Side-chain swaps in an antibody Fv against ComFB

The target was competence protein ComFB from Gammaproteobacteria: MNFENIHNYYEKLVFERLQDEVAEKQGITDEDLLEDVACVALNRLPTRYVRYDVDTAFFMSDEERQHMEIQVAAAVDAALEYVQQNGLLHEAG

The starting Fv, numbered sequentially along each chain, was: VH: DVKLVESGGGLVKLGGSLKLSCAASGFTFSVYYMSWVRQTPEKRLELVATINDDGSSAYHPDTMKGRFTISRDNAKNTLYLQMSSLKSEDTALYYCARIKLLEGLPMNYWGQGTTLTVSS VL: DVVMTQTPLSLPVSLGDPASISCRSSQSLLDSNGDSDLHWYLQKPGQSPKLLIYKVSNRYSGVPDKFSGSGSGTDFTLKISRVEAEDQGVYFCSQRRGGTYTFGGGTKLEIK

The two are predicted to dock like this:
């Protein structure tokens, strides 16, 4: 039995936003900060487990995709603000 | 800076095989989905294949299935395209491209391409 | 398959004039929110394609505001408000509805 083929699709969207909008555009490259932001953001998002990631990306309805994009943007932006204000030692609950 | 460099193209006989490579730098390669896109001599662009971030899932259009296999080695920051049973219509300039999952799956960075010529 | 048809195939333009390029899909690209995964690329002579516009009307980072996109459903337009020599090349539209990723045939813009 191999569960390595099961992925939470929200993780892929969060990681992409962190790379594009936080690291690349804002120049925030501290890995500990980015990882804490990822954790905070993911804990504030629902889950979307998939086995066939590329098919999911290509066949997901436009409505679901836009909803996820809005959720991810809000969660990552709020998480970045939270971690910057409260420091790296905060444990997400 | 994001950089994608394709290599491995050349002249191949009908029915032959060839493996293309795309070396990535300037970004965290393992986070991104990647595609191969080809440009025919008539300048038309066609998707060849797409692969997810860890290489566990791939998509090939029906016209490419069984002949072309996309893969990646994240430790080497390299994307691959294994091609077999080559036909004359496979003659093209082959690009690798980085896919953005957000914002509707645009291909936001492309390499410079490597040329495959299939001869009789 | 969703077929993307671009017109014109060739577009000679005088320096400083506006230009307009059409892309039409064989099926509606309209989503439930009135948006579409329709993107525009420019391939300058001797170069690879580069993203200009994503999701109909959003300029990609670093793209000048002289480029604008519009349209909905099946009919989409890229406009260039004032053509300069560096705008020469082939413009492509693309779409990702119905599980495939297809491109238009291209429009070659040249300074006459």
């Amino acid at each position: 039995m191999n569960f390595e083929n099961i992925h939470n699709y929200y993780e892929k969207l969060v990681f992409e936003r962190l790379q594009d909008e936080v690291a690349e555009k804002q120049g925030i490259t501290d890995e500990d900060l980015l990882e804490d932001v990822a954790c905070v953001a993911l804990n504030r998002l629902p889950t979307r487990y998939v086995r066939y990631d590329v098919d999911t990306a290509f066949f997901m309805s436009d409505e679901e995709r836009q909803h996820m994009e809005i959720q991810v943007a809000a969660a990552v932006d709020a998480a970045l603000e939270y971690v910057q204000q409260n420091g790296l030692l905060h444990e997400a609950g | 800076d994001v950089k994608l460099v394709e290599s491995g193209g050349g002249l191949v006989k009908l029915g032959g095989s060839l493996k293309l490579s795309c070396a990535a730098s300037g970004f965290t390669f393992s986070v991104y989905y990647m595609s191969w896109v080809r440009q025919t001599p008539e300048k038309r662009l066609e998707l060849v294949a797409t692969i997810n971030d860890d290489g566990s899932s791939a998509y090939h259009p029906d016209t490419m299935k069984g002949r072309f296999t996309i893969s990646r080695d994240n430790a080497k920051n390299t994307l691959y395209l294994q091609m077999s049973s080559l036909k004359s219509e496979d003659t093209a300039l082959y690009y690798c491209a980085r896919i953005k999952l957000l914002e509707g799956l645009p291909m936001n960075y492309w390499g410079q391409g490597t040329t495959l010529t299939v001869s009789s | 398959d969703v077929v993307m048809t671009q017109t014109p195939l060739s577009l000679p333009v005088s320096l400083g004039d506006p230009a307009s390029i059409s892309c039409r899909s064989s099926q509606s690209l309209l989503d439930s929110n009135g948006d579409s995964d329709l993107h525009w690329y420019l391939q300058k002579p001797g170069q690879s394609p580069k993203l200009l516009i994503y999701k109909v009307s959003n300029r990609y980072s670093g793209v000048p505001d002289k480029f604008s996109g519009s349209g909905s459903g099946t009919d989409f337009t890229l406009k260039i408000s004032r053509v300069e020599a560096e705008d020469q090349g082939v413009y492509f539209c693309s779409q990702r509805r119905g599980g495939t990723y297809t491109f238009g045939g291209g429009t070659k813009l040249e300074i006459k």

All structures and binding changes here were computed predictions, not measurements.

Trial 1. The H:T28S and H:S57T swaps reduced predicted affinity for the target (H: and L: mark the binder's heavy and light chains; target residues have no prefix). In CDR-H1, H:Thr28 had hydrogen-bonded to Gln19, which serine only grazed. In CDR-H2, H:Ser57 had bonded to the backbone of Asp53 and Val54, whereas threonine lay against Asp55. Both conservative changes thus cost hydrogen bonds, and the starting design remained the parent sequence.

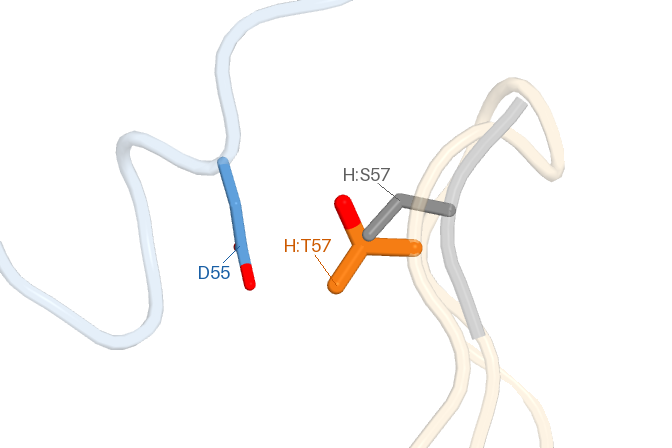
H:S57T beside Asp55, with the old binder laid onto the new pose, the old side chain gray, the new one orange and the target blue. Only one of the repeated predictions is pictured each time, with dashes for its possible hydrogen bonds; the discussion ignores those that don't recur across predictions.

Trial 2. Honestly, the H:I51L and H:S56Y mutant looked like a step backward in the prediction. Either residue at H:51 only brushed Val54. Further along CDR-H2, H:Ser56 had scarcely reached Asn5 and His7, while tyrosine rested on Glu4 and Asn5 and hydrogen-bonded to Glu4. However, H:Asp54 now sat near the target's Asp53, and that repulsion may have outweighed the added contacts.

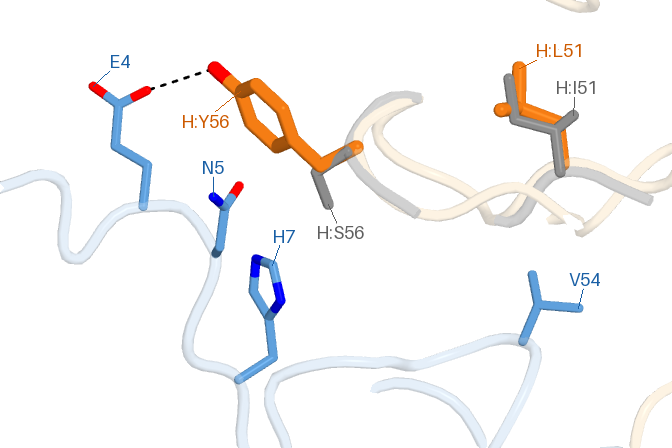
H:S56Y and H:I51L with target residues Glu4, Asn5, His7 and Val54.

Trial 3. Per the model, binding after H:S56R, L:S32N and L:G99F moved downward relative to the parent sequence. All three positions had been marginal and became engaged: H:Arg56 lay against Asp53, the backbone of L:Asn32 bonded to Asp62, and L:Phe99 met Phe58 and Phe59. Meanwhile H:Thr28 lost its bond to Gln19, and H:Val31 left Phe15 and Gln19. The added bulk may have unseated this part of CDR-H1.

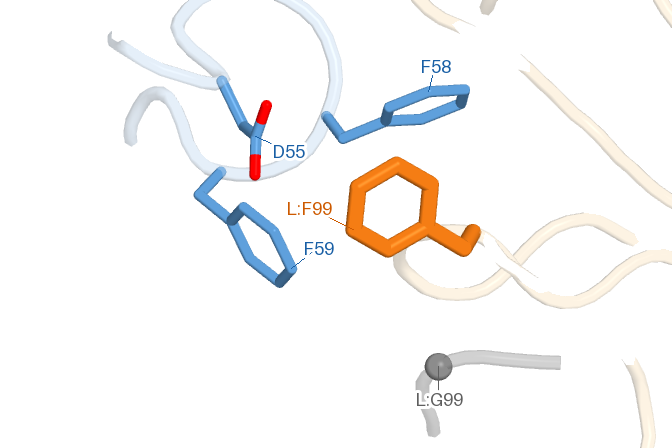
L:G99F near Asp55, Phe58 and Phe59, with the old binder superposed on the new pose.

Trial 4. When H:T28S, H:L101V and L:N33D were introduced into the parent sequence, predicted binding was greatly weakened. The variant could not be placed reliably, so only the old contacts offered clues. H:Thr28 had bonded to Gln19, L:Asn33 to Gln66, and H:Leu101 in CDR-H3 had lain along Leu13 and Glu16. Valine has less reach, and aspartate brings charge toward an acidic helix, but no single swap could be blamed.

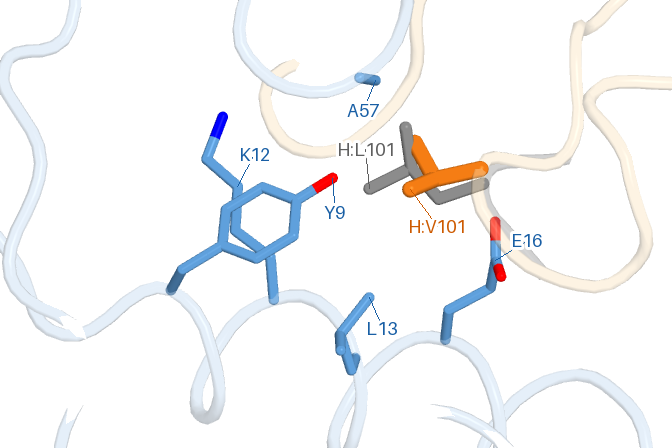
H:L101V with target residues Tyr9, Lys12, Leu13, Glu16 and Ala57.

Trial 5. The H:L105Q and L:G98A swaps sharply reduced computed affinity, again leaving no trustworthy complex. H:Leu105 in CDR-H3 had covered Ala57 and Phe58, a nonpolar patch that probably suits an amide poorly. L:Gly98 in CDR-L3 had only skimmed Phe59, though replacing a glycine can also alter a loop's shape.

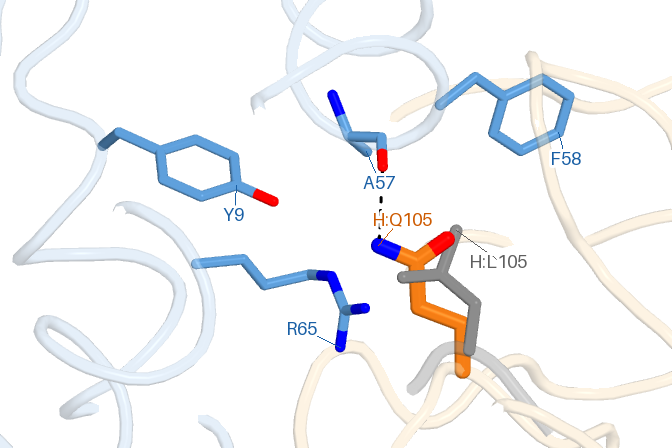
H:L105Q with target residues Tyr9, Ala57, Phe58 and Arg65.

Trial 6. The H:V31I and H:L101I mutant looked, as modelled, like a step backward. H:Ile31 kept valine's contact with Phe15 but traded Gln19 for Glu16. H:Ile101 preserved leucine's contacts with Leu13 and Glu16 and added Lys12. With the packing largely intact, the cost may have come from hydrogen bonds lost elsewhere, from H:Thr28 to Gln19 and from H:Asp54 to His7.

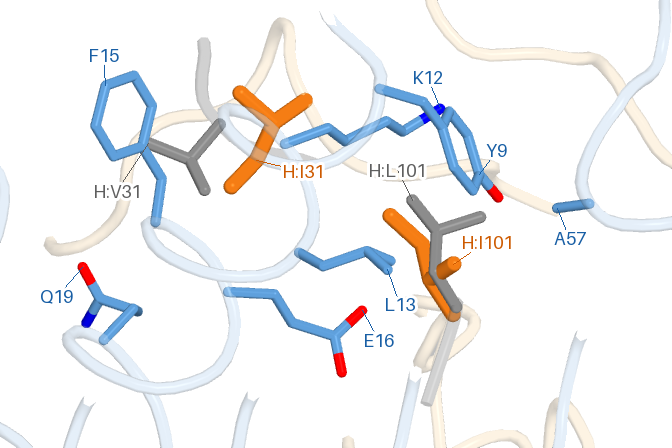
H:L101I and H:V31I with target residues including Lys12, Leu13, Phe15, Glu16 and Gln19.

Trial 7. Per the model, binding after H:L102H and H:Y109N, both in CDR-H3, fell steeply. H:Leu102 had spanned two helices, touching Leu13, Glu16 and Arg17 on one and Glu69 on the other. Histidine held only Glu16, including the backbone hydrogen bond. H:Tyr109 had merely grazed Glu24, and asparagine made no lasting contact. A flat, polar ring replacing the well-seated leucine seemed the likelier cause, although it was not tested alone.

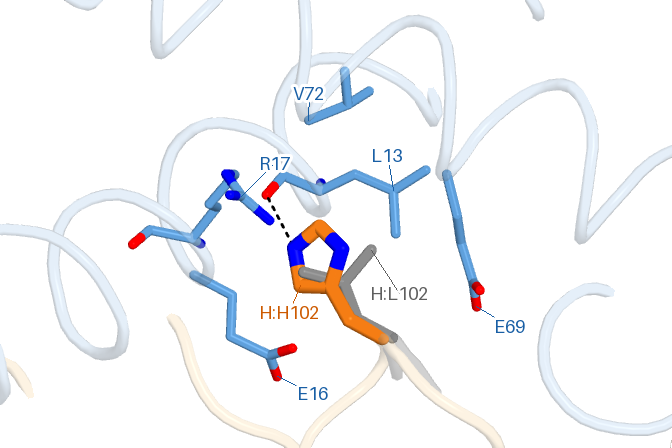
H:L102H with target residues Leu13, Glu16, Arg17, Glu69 and Val72.

Trial 8. When H:Y33W, H:N52F and L:G99R went into the parent sequence, modelled binding was weakened. H:Trp33 abandoned tyrosine's contacts with Lys12, Asp53 and Val54 for Tyr52, Ala57 and Phe58. H:Phe52 packed broadly on the same region but could not make asparagine's hydrogen bond to Asp53. L:Arg99 reached Val54, Phe58 and Phe59 and paired with Asp55. The new contacts apparently did not repay those displaced, which included framework H:Leu47 against Phe58.

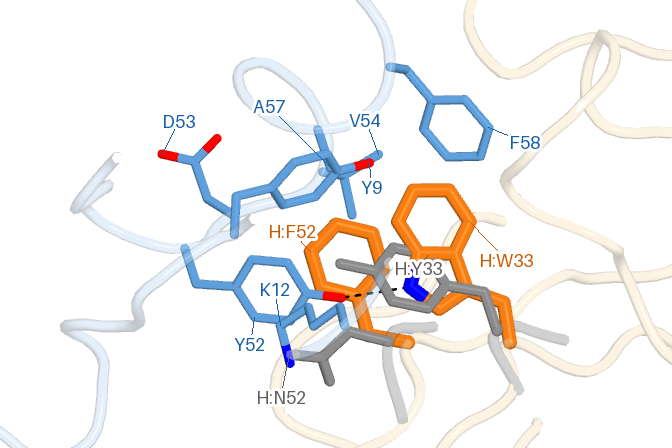
H:Y33W and H:N52F with target residues including Lys12, Tyr52, Asp53, Val54 and Phe58.

Trial 9. The H:N52D, H:D54Q and H:I99P swaps reduced predicted affinity. H:Asn52 had hydrogen-bonded to the target's Asp53, and aspartate put a like charge there instead, a plausible penalty. H:Gln54 gave up the bond to His7 without finding another partner. H:Pro99, like isoleucine, hardly reached Glu16, so any effect it had was probably indirect. CDR-H1 also lost its bonds to Gln19 and Asp20.

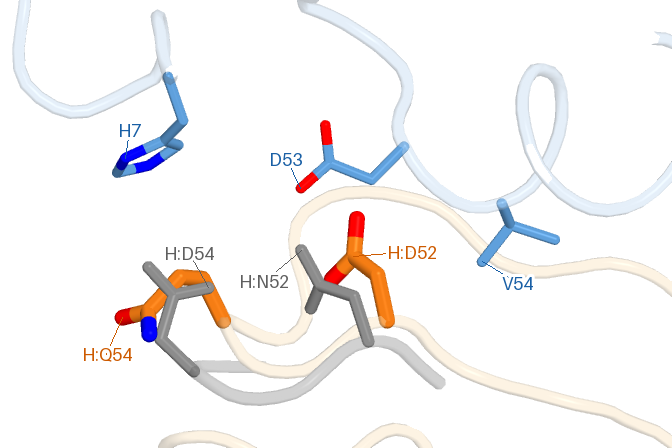
H:N52D and H:D54Q with target residues His7, Asp53 and Val54.

Trial 10. Honestly, the H:I99F and L:G98E mutant looked like an improvement in the prediction, and it became the parent sequence. Where H:Ile99 had made almost no contact, phenylalanine reached from CDR-H3 to Phe58, while H:Leu105 came away from Ala57 and Phe58. Neighbouring H:Lys100 gained a salt bridge to Glu16. L:Glu98 stayed at the fringe of Phe58 and Phe59. Aromatic packing and the new ion pair offered a reasonable explanation, but the two swaps shared the credit.

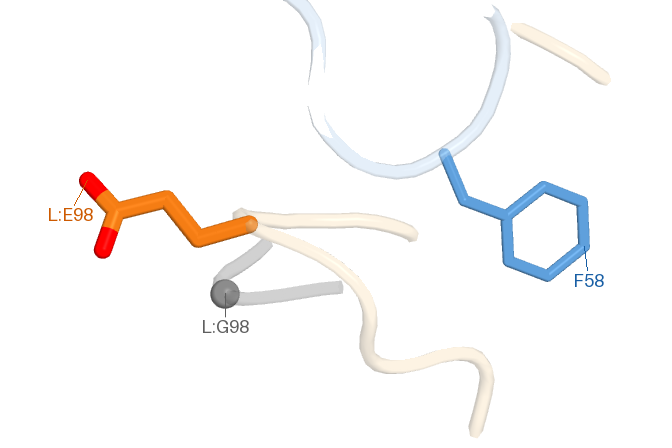
L:G98E beside the target's Phe58.

Trial 11. Per the model, binding after H:S57T, H:F99I and L:E98G moved downward. This undid the previous pair of swaps and put threonine at H:57, and the Fv shifted on the target. H:Ile99 lost Phe58, L:Gly98 remained peripheral, and H:Thr57 had no stable contact where serine had bonded to the backbone of Asp53 and Val54. Threonine had missed those bonds in trial 1 too, although here the reversions alone could have explained the decline.

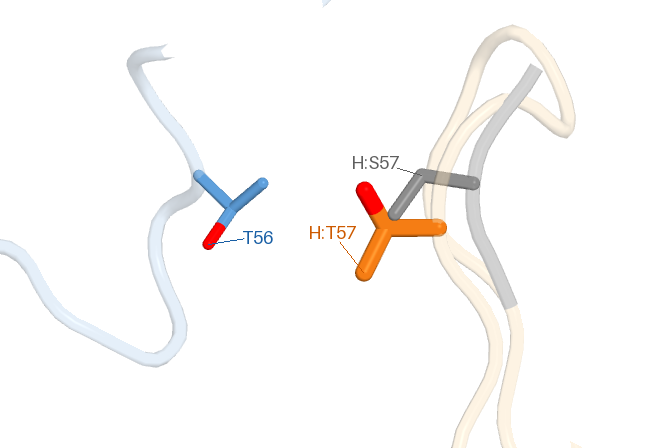
H:S57T near the target's Thr56, with the old binder laid onto the new pose.

Trial 12. When H:Y32K and H:N52L were introduced into the parent sequence, predicted binding was severely weakened, and no dependable binding geometry emerged. H:Tyr32 had rested against Gln19 and hydrogen-bonded to Asp20, while H:Asn52 had bonded to Asp53. Lysine might complement Asp20 but lacks the ring's packing surface, and leucine's side chain cannot hydrogen-bond. Either loss could have mattered.

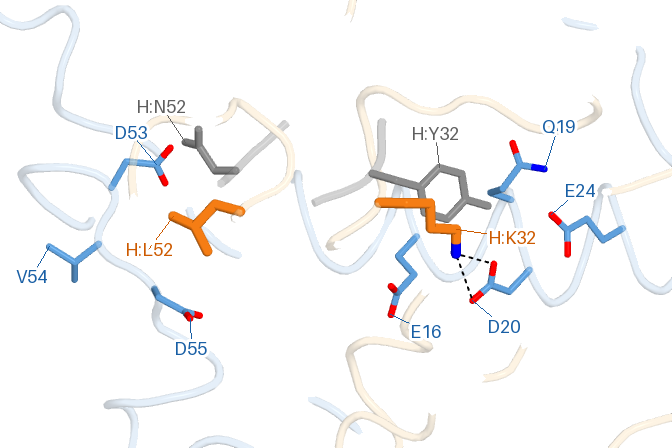
H:Y32K and H:N52L with target residues including Gln19, Asp20, Asp53 and Val54.

Trial 13. The H:D54E, H:Y59T and H:R98L swaps reduced computed affinity. H:Glu54 kept the bond to His7 and paired with Lys12, but also approached the like charge of Asp53. H:Thr59 retained Val54 and bonded to Asp55, yet lost tyrosine's contact with Phe58. At the base of CDR-H3, H:Arg98 had formed salt bridges with Asp20 and Glu24, whereas leucine engaged nothing consistently. Losing that charge and the aromatic ring probably outweighed the gains.

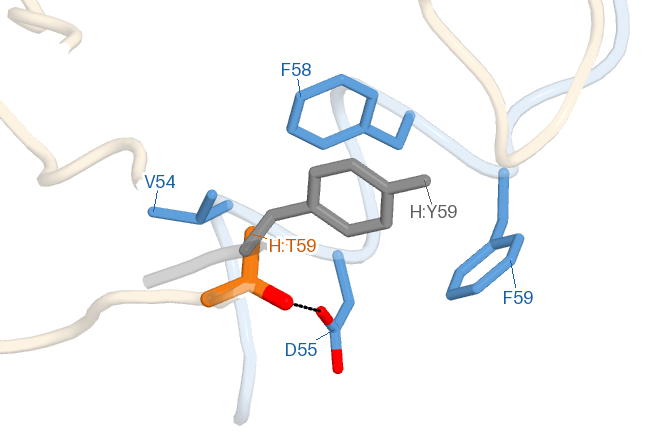
H:Y59T with target residues Val54, Asp55, Phe58 and Phe59.

Trial 14. The H:V31P, L:S36A and L:D37S mutant looked, as modelled, like an improvement, and all three swaps joined the parent sequence. In CDR-L1, L:Asp37 had paired with Arg65 while sitting close to Asp62. Serine held Arg65 through a hydrogen bond without that repulsion, which may suit a surface of mixed charge. H:Pro31 kept Phe15 but released Gln19, and L:36 had no persistent contact before or after. The individual contributions were not separated.

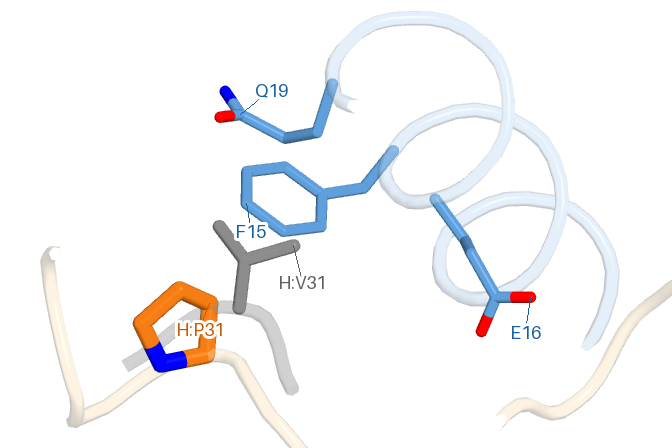
H:V31P with target residues Phe15, Glu16 and Gln19.

Trial 15. Per the model, binding after H:K100S and L:D35N dropped far below that of the parent sequence. H:Lys100 had formed salt bridges with Glu16 and Asp20, while serine offered only a hydrogen bond to Glu16. L:Asn35 bonded to Gln66 and removed a like charge near Glu69, but lost aspartate's backbone bond to Arg65. Removing the lysine from an acidic helix face seemed the likelier cause, especially as H:Arg98 also let go of Glu24 and H:Leu102 lost its backbone bond to Glu16.

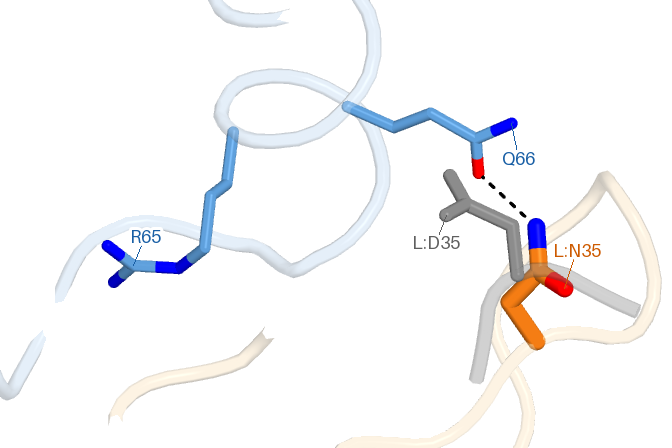
L:D35N with target residues Arg65 and Gln66.

Trial 16. When H:F99I and L:E98G were introduced into the parent sequence, predicted binding was greatly weakened. H:Phe99 had lain against Phe58, and L:Glu98 had by now settled on Ser61. Isoleucine found no stable partner, and glycine only brushed Phe59. H:Leu105 returned to Phe58, evidently without compensating. The reversal supported the value of the pair from trial 10 but did not show which member mattered more.

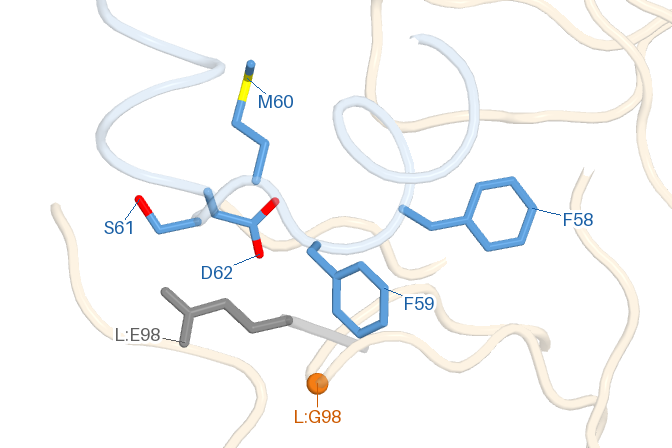
L:E98G with target residues Phe58, Phe59, Met60, Ser61 and Asp62.

The best design came from trial 14 and carried H:V31P, H:I99F, L:S36A, L:D37S and L:G98E. It had a confidently modelled interface and was predicted to bind far better than the starting Fv. Its sequence was: VH: DVKLVESGGGLVKLGGSLKLSCAASGFTFSPYYMSWVRQTPEKRLELVATINDDGSSAYHPDTMKGRFTISRDNAKNTLYLQMSSLKSEDTALYYCARFKLLEGLPMNYWGQGTTLTVSS VL: DVVMTQTPLSLPVSLGDPASISCRSSQSLLDSNGDASLHWYLQKPGQSPKLLIYKVSNRYSGVPDKFSGSGSGTDFTLKISRVEAEDQGVYFCSQRREGTYTFGGGTKLEIK

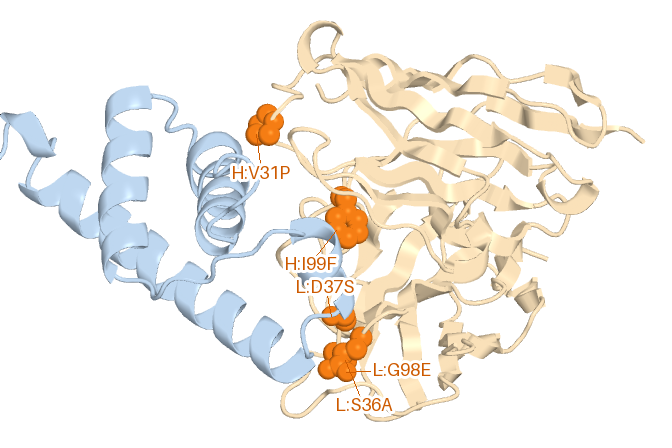
The whole final complex, with the target pale blue, the binder pale orange and the side chains that differ from the start as orange spheres.

The predictions favored a binder that met the target's acidic helix face with positive charge, H:Lys100 at Glu16 and Asp20 and H:Arg98 at Glu24. Beside these they favored leucines, H:Leu101 on Lys12 and Leu13 and H:Leu102 reaching across to Glu69. The other anchor was Phe58, surrounded by the nonpolar and aromatic surfaces of H:Leu47, H:Thr50, H:Tyr59, H:Phe99 and L:Tyr101, with L:Arg96 bonding to its backbone and pairing with Asp62. Small neutral polar side chains appeared to suit the sites near the target's aspartates, H:Asn52 at Asp53 and L:Ser37 near Asp62 and Arg65.

The predictions disfavored variants that removed the CDR-H3 positive charges, made H:102 or H:105 polar, replaced H:Asn52, put threonine at H:57, or added bulk at H:56 or L:99. Larger side chains often gained local contacts while others were lost elsewhere. Because every trial combined swaps, each preference for a single position remained an inference.